# Designing a minibinder against a PF08974 domain protein

The target is a PF08974 domain protein from Lachnoanaerobaculum saburreum: MDKMRDAMKFALTGVGKDDAIENNHLSEAIVGVDSIKNSQEYIAYTQKSQVKDIFLALEDFDIEKALENLGISRFKEANIYPNIWDYEEDADKIREELMEYFQILRDFYKKILEVNGNVVIIIC

The starting design is an 87-residue minibinder: MEDELEKLKKIIEENWKEGKFEAAFNELIEFLRKNKNPKFFLMFLFEDDEDMKAFLDYLKEIIKKKRKLLPPPDKDGIFIQIIFEKQ

The predicted pose of the binder on its target:
């Protein structure tokens, strides 16, 4: 997931894994709003009052256009999946996976908003 | 694998509805340990604020004991989304 999470974050935000992101609701969709300190695993949570802005950002985001505009060269420049982007068929497969993950992510945040829920994220 | 994930989600959700928080979490951890390979991106929806607090308190207790939640991943991971409805 670190590589796919990094790729999804880059596709959503246009910044690499080491770049700072402020007030970015698309980034929050992946990494949550608040994190728990001193954990070996990444653990974060997002309270129900914070979900709407995240969902709206996901709803407004055109993942197909973003992946089209970024292209293989931009992923290589950001050092995302550096060894896999040398093969075109692998790049197409990853773009398909990113589109699928985006749909799953957006649909989950839609459900969270519909039930006025909270979310906890664990990245292992 | 997808059928096994749906069965797992159902088991976790039913245990949670019965207030069996540790049992629900242990089922998830056992599944992840048996599948040694994936990095996981886990999302837990909590309709009830107190259920989220209880889950976070449980995770904090594991962290205090310095227990590893999961083995180190060796492959790119799987989305797992679990919904904890209000009773």

The site centres on the target strand from N118 to I123, which the binder's first strand joins through backbone hydrogen bonds. On one side lies the target helix bearing Y101, F108 and I112; on the other, target I43 and Y45 meet the binder's third helix. Every structure and outcome here is a computational prediction, and none comes from an assay.

## Round 1

Would you expect K39Y, L59Y and Q81M together to loosen the binder's hold on the target? Yes, the predicted hold is far looser, and no reliable pose emerges.

In the starting binder, loop residue K39 forms a salt bridge with target D2, helical L59 rests against target I43 and I122, and strand residue Q81 lies on target F108. Losing the charge or crowding the helix could each hurt, but we cannot separate the three substitutions.

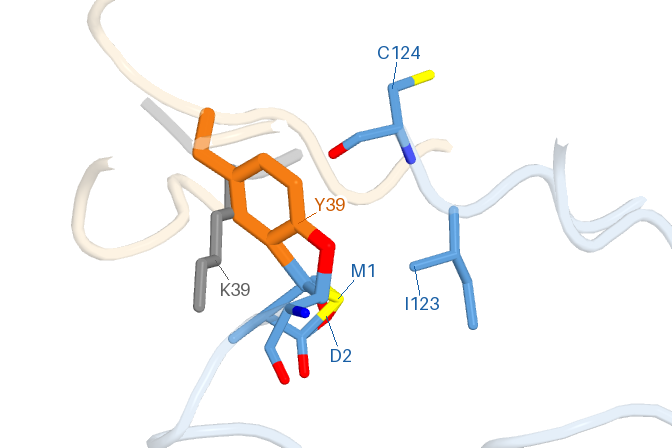
K39Y beside target M1, D2, I123 and C124, with the old side chain gray, the new one orange and target residues blue. Dashes in these pictures mark polar contacts in a single prediction; the text goes by what most predictions agree on, which may be fewer bonds.

## Round 2

Is the binder improved by Q81P? It appears not; predicted binding barely changes, and Q81 stays.

The proline trades glutamine's contact with target F108 for target Y101 and I104, while binder I83 takes up F108. Proline usually disturbs a strand, but the rearranged contacts may compensate.

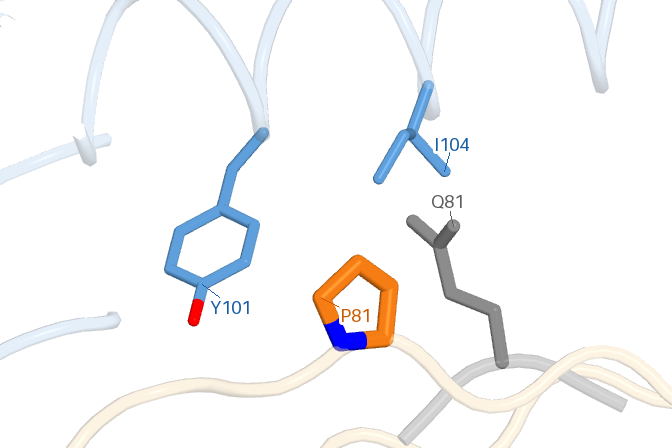
Q81P with target Y101 and I104, the old binder superimposed on the new pose.

## Round 3

Imagine a version differing from the best design so far only by D48N: how would its affinity compare? Its predicted affinity is lower, so D48 stays.

Both side chains at this loop position only graze target N118, and binder I83 even gains contact with target F108. The contacts do not explain the loss, though removing a negative charge in the region of target K48 might contribute.

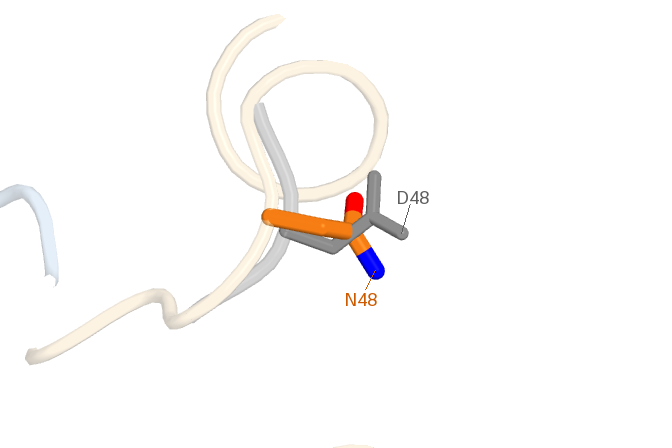
D48N, with no target residue near enough to be drawn.

## Round 4

Does K39R improve recognition of the target? No, predicted recognition is essentially unaffected, and the lysine remains.

Arginine keeps the positive charge but gives up contact with target M1 and the salt bridge to D2, merely brushing target C124. That salt bridge therefore seems dispensable.

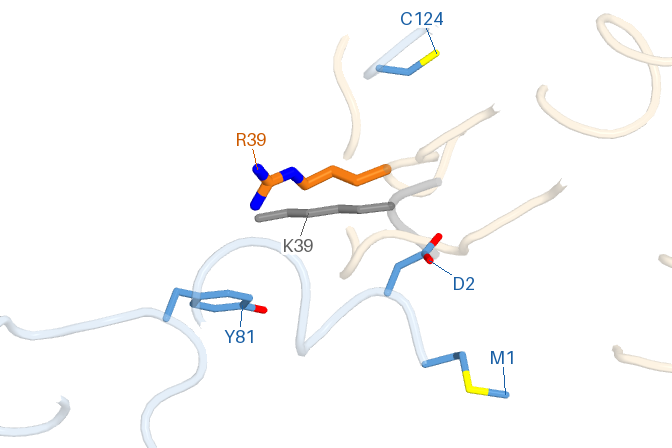
K39R with target M1, D2, Y81 and C124.

## Round 5

Where would you place L45I: stronger binder, weaker binder or no change? The prediction is no real change, so L45 stays.

This leucine reaches from the binder's first strand to target F108, K111, I112 and V115. Isoleucine keeps I112 and adds G117. Binder M43, F44 and F55 lose some packing while P73, F79 and Q81 gain contacts, perhaps an even trade.

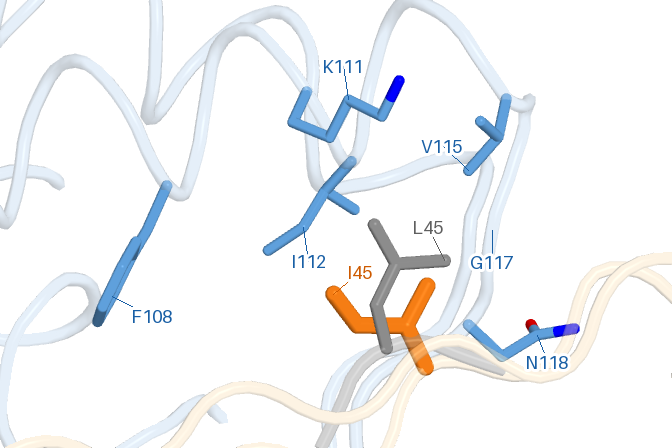
L45I among target F108, K111, I112, V115, G117 and N118.

## Round 6

Should E47D loosen the binder's hold? No, the modelled hold is about the same, and E47 is retained.

The loop glutamate lies against target V115, whereas the shorter aspartate only skims that area. Binder E85 gains a salt bridge to target K111. The V115 contact apparently matters little, or is easily offset.

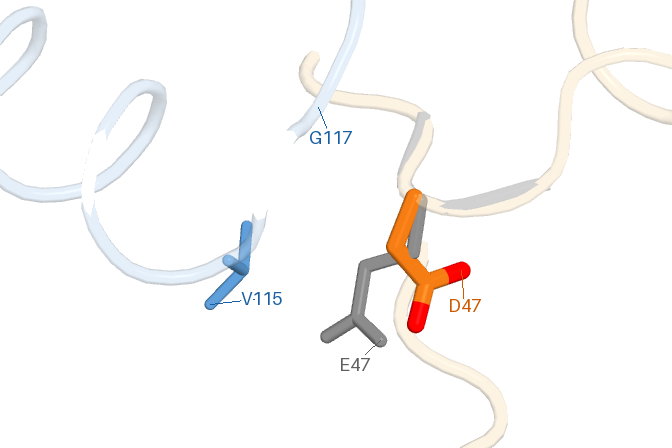
E47D beside target V115 and G117.

## Round 7

Is the binder improved by F46Y? It appears not; predicted binding is far worse, with no dependable pose, and F46 stays.

F46 ends the first strand, its backbone hydrogen-bonded to target N118 and its ring against target V120. Tyrosine adds only a hydroxyl. Plausibly that group lacks room or a polar partner, whether at the interface or within the binder's own fold.

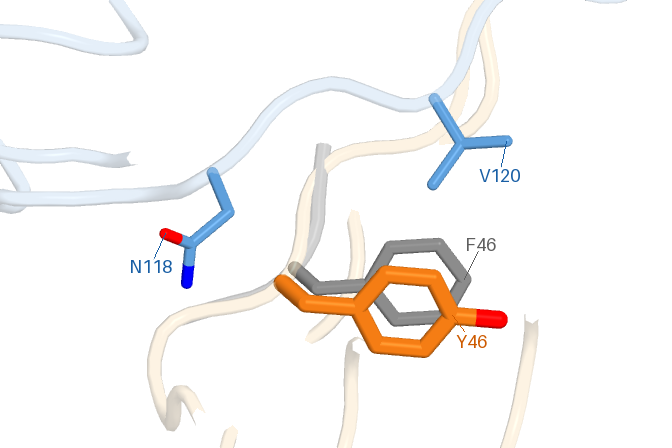
F46Y with target N118 and V120.

## Round 8

Suppose the only substitution is F41Y: how would affinity compare? Predicted affinity is comparable, so the phenylalanine is kept.

At this end of the strand, tyrosine preserves the ring's contacts with target I30, I121 and I123, adds target R5, and hydrogen-bonds to the backbone of I30. Finding a partner may be why the hydroxyl is tolerated here, although it brings no clear gain.

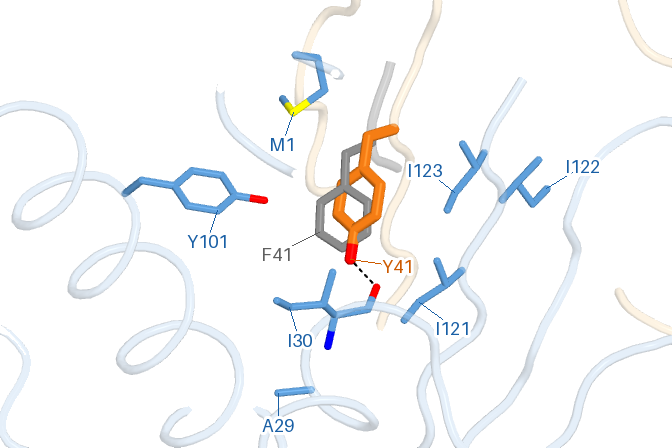
F41Y among target M1, A29, I30, Y101, I121, I122 and I123.

## Round 9

Does I78P improve recognition of the target? Yes, predicted recognition improves, and this becomes the best design so far.

The loop isoleucine has no lasting target contact, and proline only brushes target D2. Nearby, binder D76 gains a salt bridge to target R5. Binder K39 shifts its packing from target D2 to I123, approaching the like charge of R5. The benefit is probably indirect: proline restricts the backbone and may steady the loop leading into the second strand.

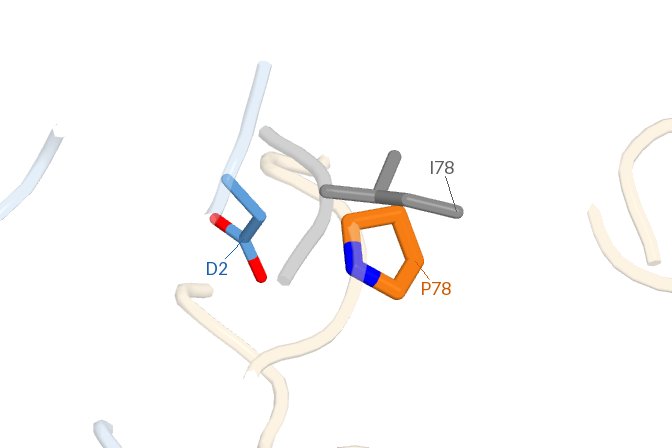
I78P beside target D2.

## Round 10

Does L45V count as a stronger binder, a weaker binder or no change? It is computed as essentially no change and is not carried forward.

The smaller valine keeps target F108 and I112, releases K111 and V115, and picks up G117. As with isoleucine, binder M43 loses target L105. The position seems to accept several aliphatic shapes.

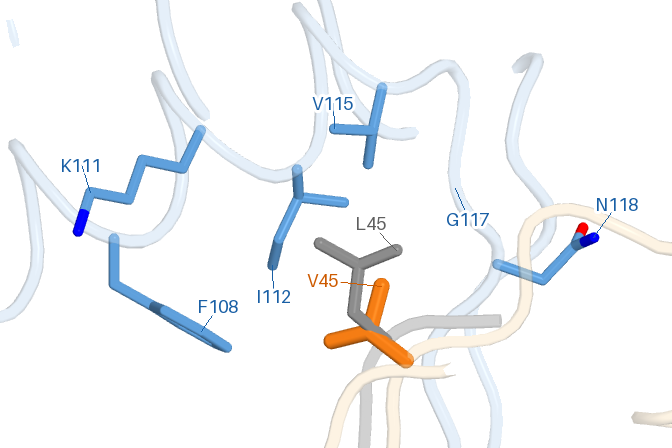
L45V among target F108, K111, I112, V115, G117 and N118.

## Round 11

Would you expect F44H, E47M and L59N together to loosen the hold? Yes, it is predicted to loosen greatly, leaving no trustworthy pose, and all three are dropped.

Binder F44 normally covers target V120 and I122, L59 meets target I43, and E47 touches target V115. Histidine and asparagine bring polar groups onto a greasy surface, a likely cost, although no single substitution can be blamed.

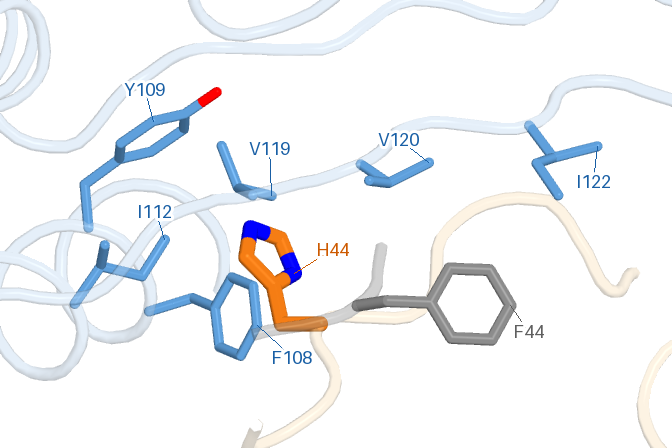
F44H with target F108, Y109, I112, V119, V120 and I122, the variant superimposed on the earlier design's pose.

## Round 12

Is the binder improved by L45Y, L56F and I63V? It appears not; modelled binding is far worse, the pose becomes uncertain, and the set is discarded.

Binder L45 sits against the target's F108 helix. On the binder's third helix, L56 meets target Y45 and V120, and I63 meets target N38 and S39. Aromatic rings may overfill the spaces the leucines occupy, but the individual effects are unknown.

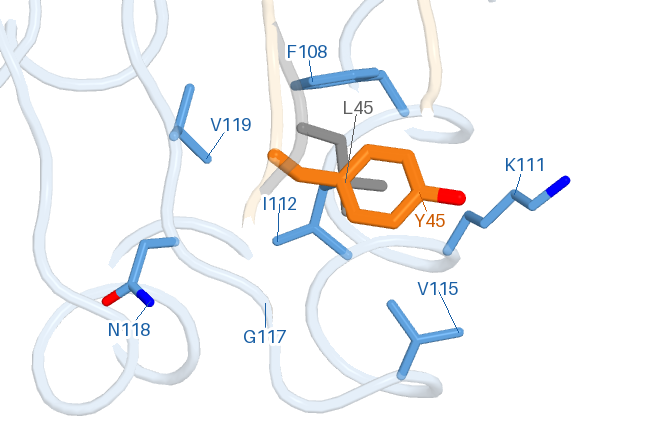
L45Y among target F108, K111, I112, V115, G117, N118 and V119.

## Round 13

Picture the best design so far with E47D, R67I and D76E: how would affinity compare? Predicted affinity is roughly unchanged, so none is adopted.

All three lie in loops. D47 again only skims the target, and position 67 stays out of steady contact. The longer E76 keeps the salt bridge to target R5 and adds hydrogen bonds to the backbone of target M4, R5 and D6, but approaches D6's negative charge. Repulsion and the cost of shedding water may cancel those gains.

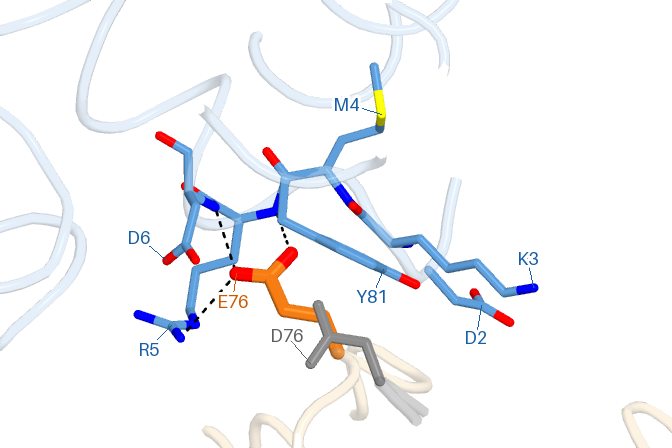
D76E with target D2, K3, M4, R5, D6 and Y81.

## Round 14

Do P38Y, L42I and P72K improve recognition? Yes, recognition is predicted to improve, and all three enter the best design so far.

In the loops, position 38 grazes target C124 before and after, and position 72 makes no steady contact. I42 keeps the strand's backbone hydrogen bond to target I122 but loses leucine's packing there. Binder F79 gains target L105, while D76 loses its salt bridge to target R5. These contacts offer no clear explanation. Isoleucine's preference for strands may help, but the credit belongs to the group.

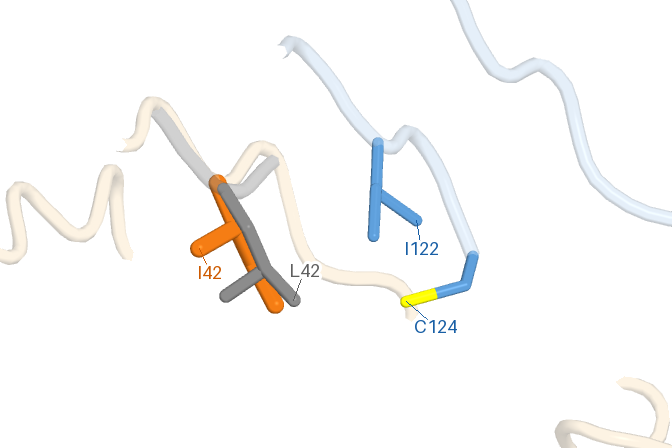
L42I beside target I122 and C124.

## Round 15

Which describes F44I: stronger binder, weaker binder or no change? The prediction is a stronger binder, which becomes the best design so far.

Isoleucine keeps the backbone hydrogen bond to target V120 but gives up the ring's packing on V120 and I122. Binder I42 now contacts target I122, M43 regains target V119, and E47 trades target V115 for a backbone hydrogen bond to K48, though L59 loses I122. A compact, strand-favoring hydrophobic residue may let the paired strands settle together better.

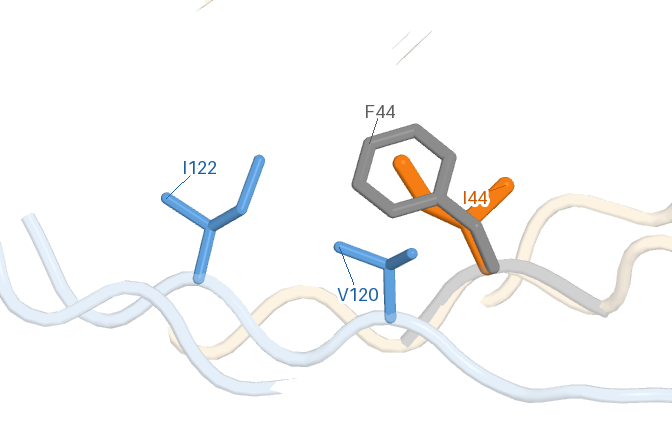
F44I beside target V120 and I122.

## Round 16

Would L45V loosen the hold of this updated design? No, the predicted hold is again about the same, and L45 remains.

Valine once more keeps target F108 and I112 and exchanges K111 and V115 for G117. Binder M43 loses target L105 and M52 loses target Y45, apparently at little cost.

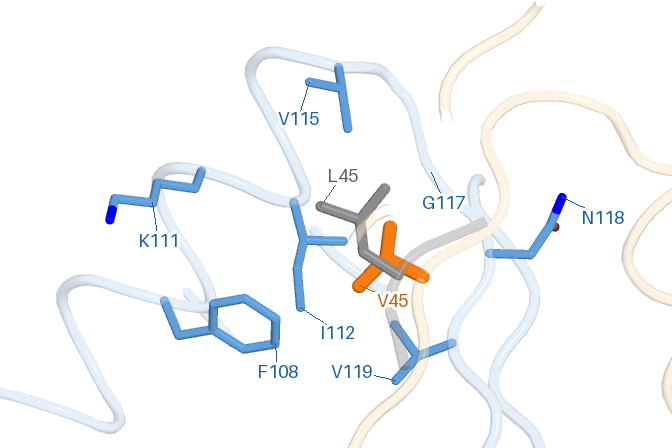
L45V among target F108, K111, I112, V115, G117, N118 and V119.

## Round 17

Is the binder improved by K7E, L32V and E47R? It appears not; predicted binding worsens, and these substitutions are left out.

Position 7, in the first helix, has no steady target contact either way. V32, in the second, still meets target C124, and R47 keeps the backbone hydrogen bond to target K48. Binder I42 and I83 lose their packing on target I122 and F108, respectively. A positive charge near K48 could be unfavorable, but this round does not isolate it.

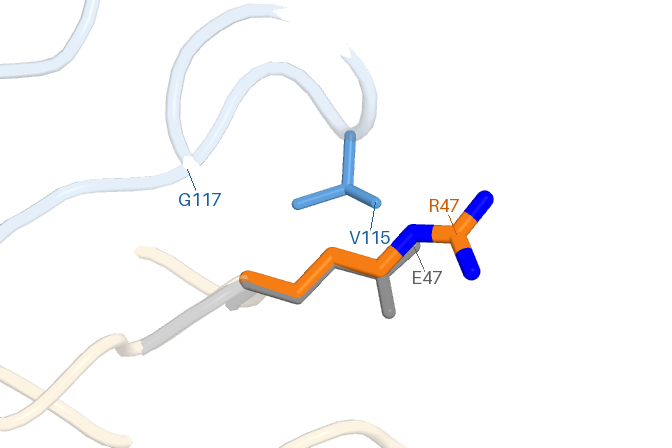
E47R beside target V115 and G117.

## What the target wants

The best design overall comes from round 15, carries P38Y, L42I, F44I, P72K and I78P, and is predicted to bind far better than the start: MEDELEKLKKIIEENWKEGKFEAAFNELIEFLRKNKNYKFFIMILFEDDEDMKAFLDYLKEIIKKKRKLLPKPDKDGPFIQIIFEKQ

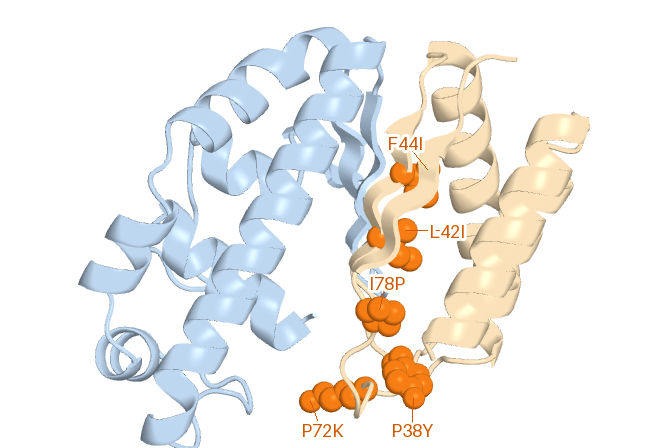
The whole final complex, with the target pale blue, the binder pale orange and side chains that differ from the start as orange spheres.

The predictions favor a binder strand whose residues 40, 42, 44 and 46 pair with the backbone of target C124, I122, V120 and N118. Along it they favor isoleucine at 44, perhaps also at 42, and phenylalanine at 46. Position 41 accepts phenylalanine or tyrosine, and 45 accepts leucine, isoleucine or valine.

Around that strand, the modelled interface rests on hydrophobic side chains: binder M43, F79 and I83 against the target's F108 helix, and M52, F55, L56 and L59 over target I43, Y45, V120 and I122. In the loops, the predictions favor proline at 78 and aspartate at 48, with neighbouring D49 forming a salt bridge to target K48. Extra polar contacts at the rim bring no dependable gain.

The clearest substitutions to avoid are F46Y and, less severely, D48N. Polar residues at 44 or 59, aromatic ones at 45, 56 or 59, and arginine at 47 also deserve caution, although their predicted losses appear only in combination with other changes.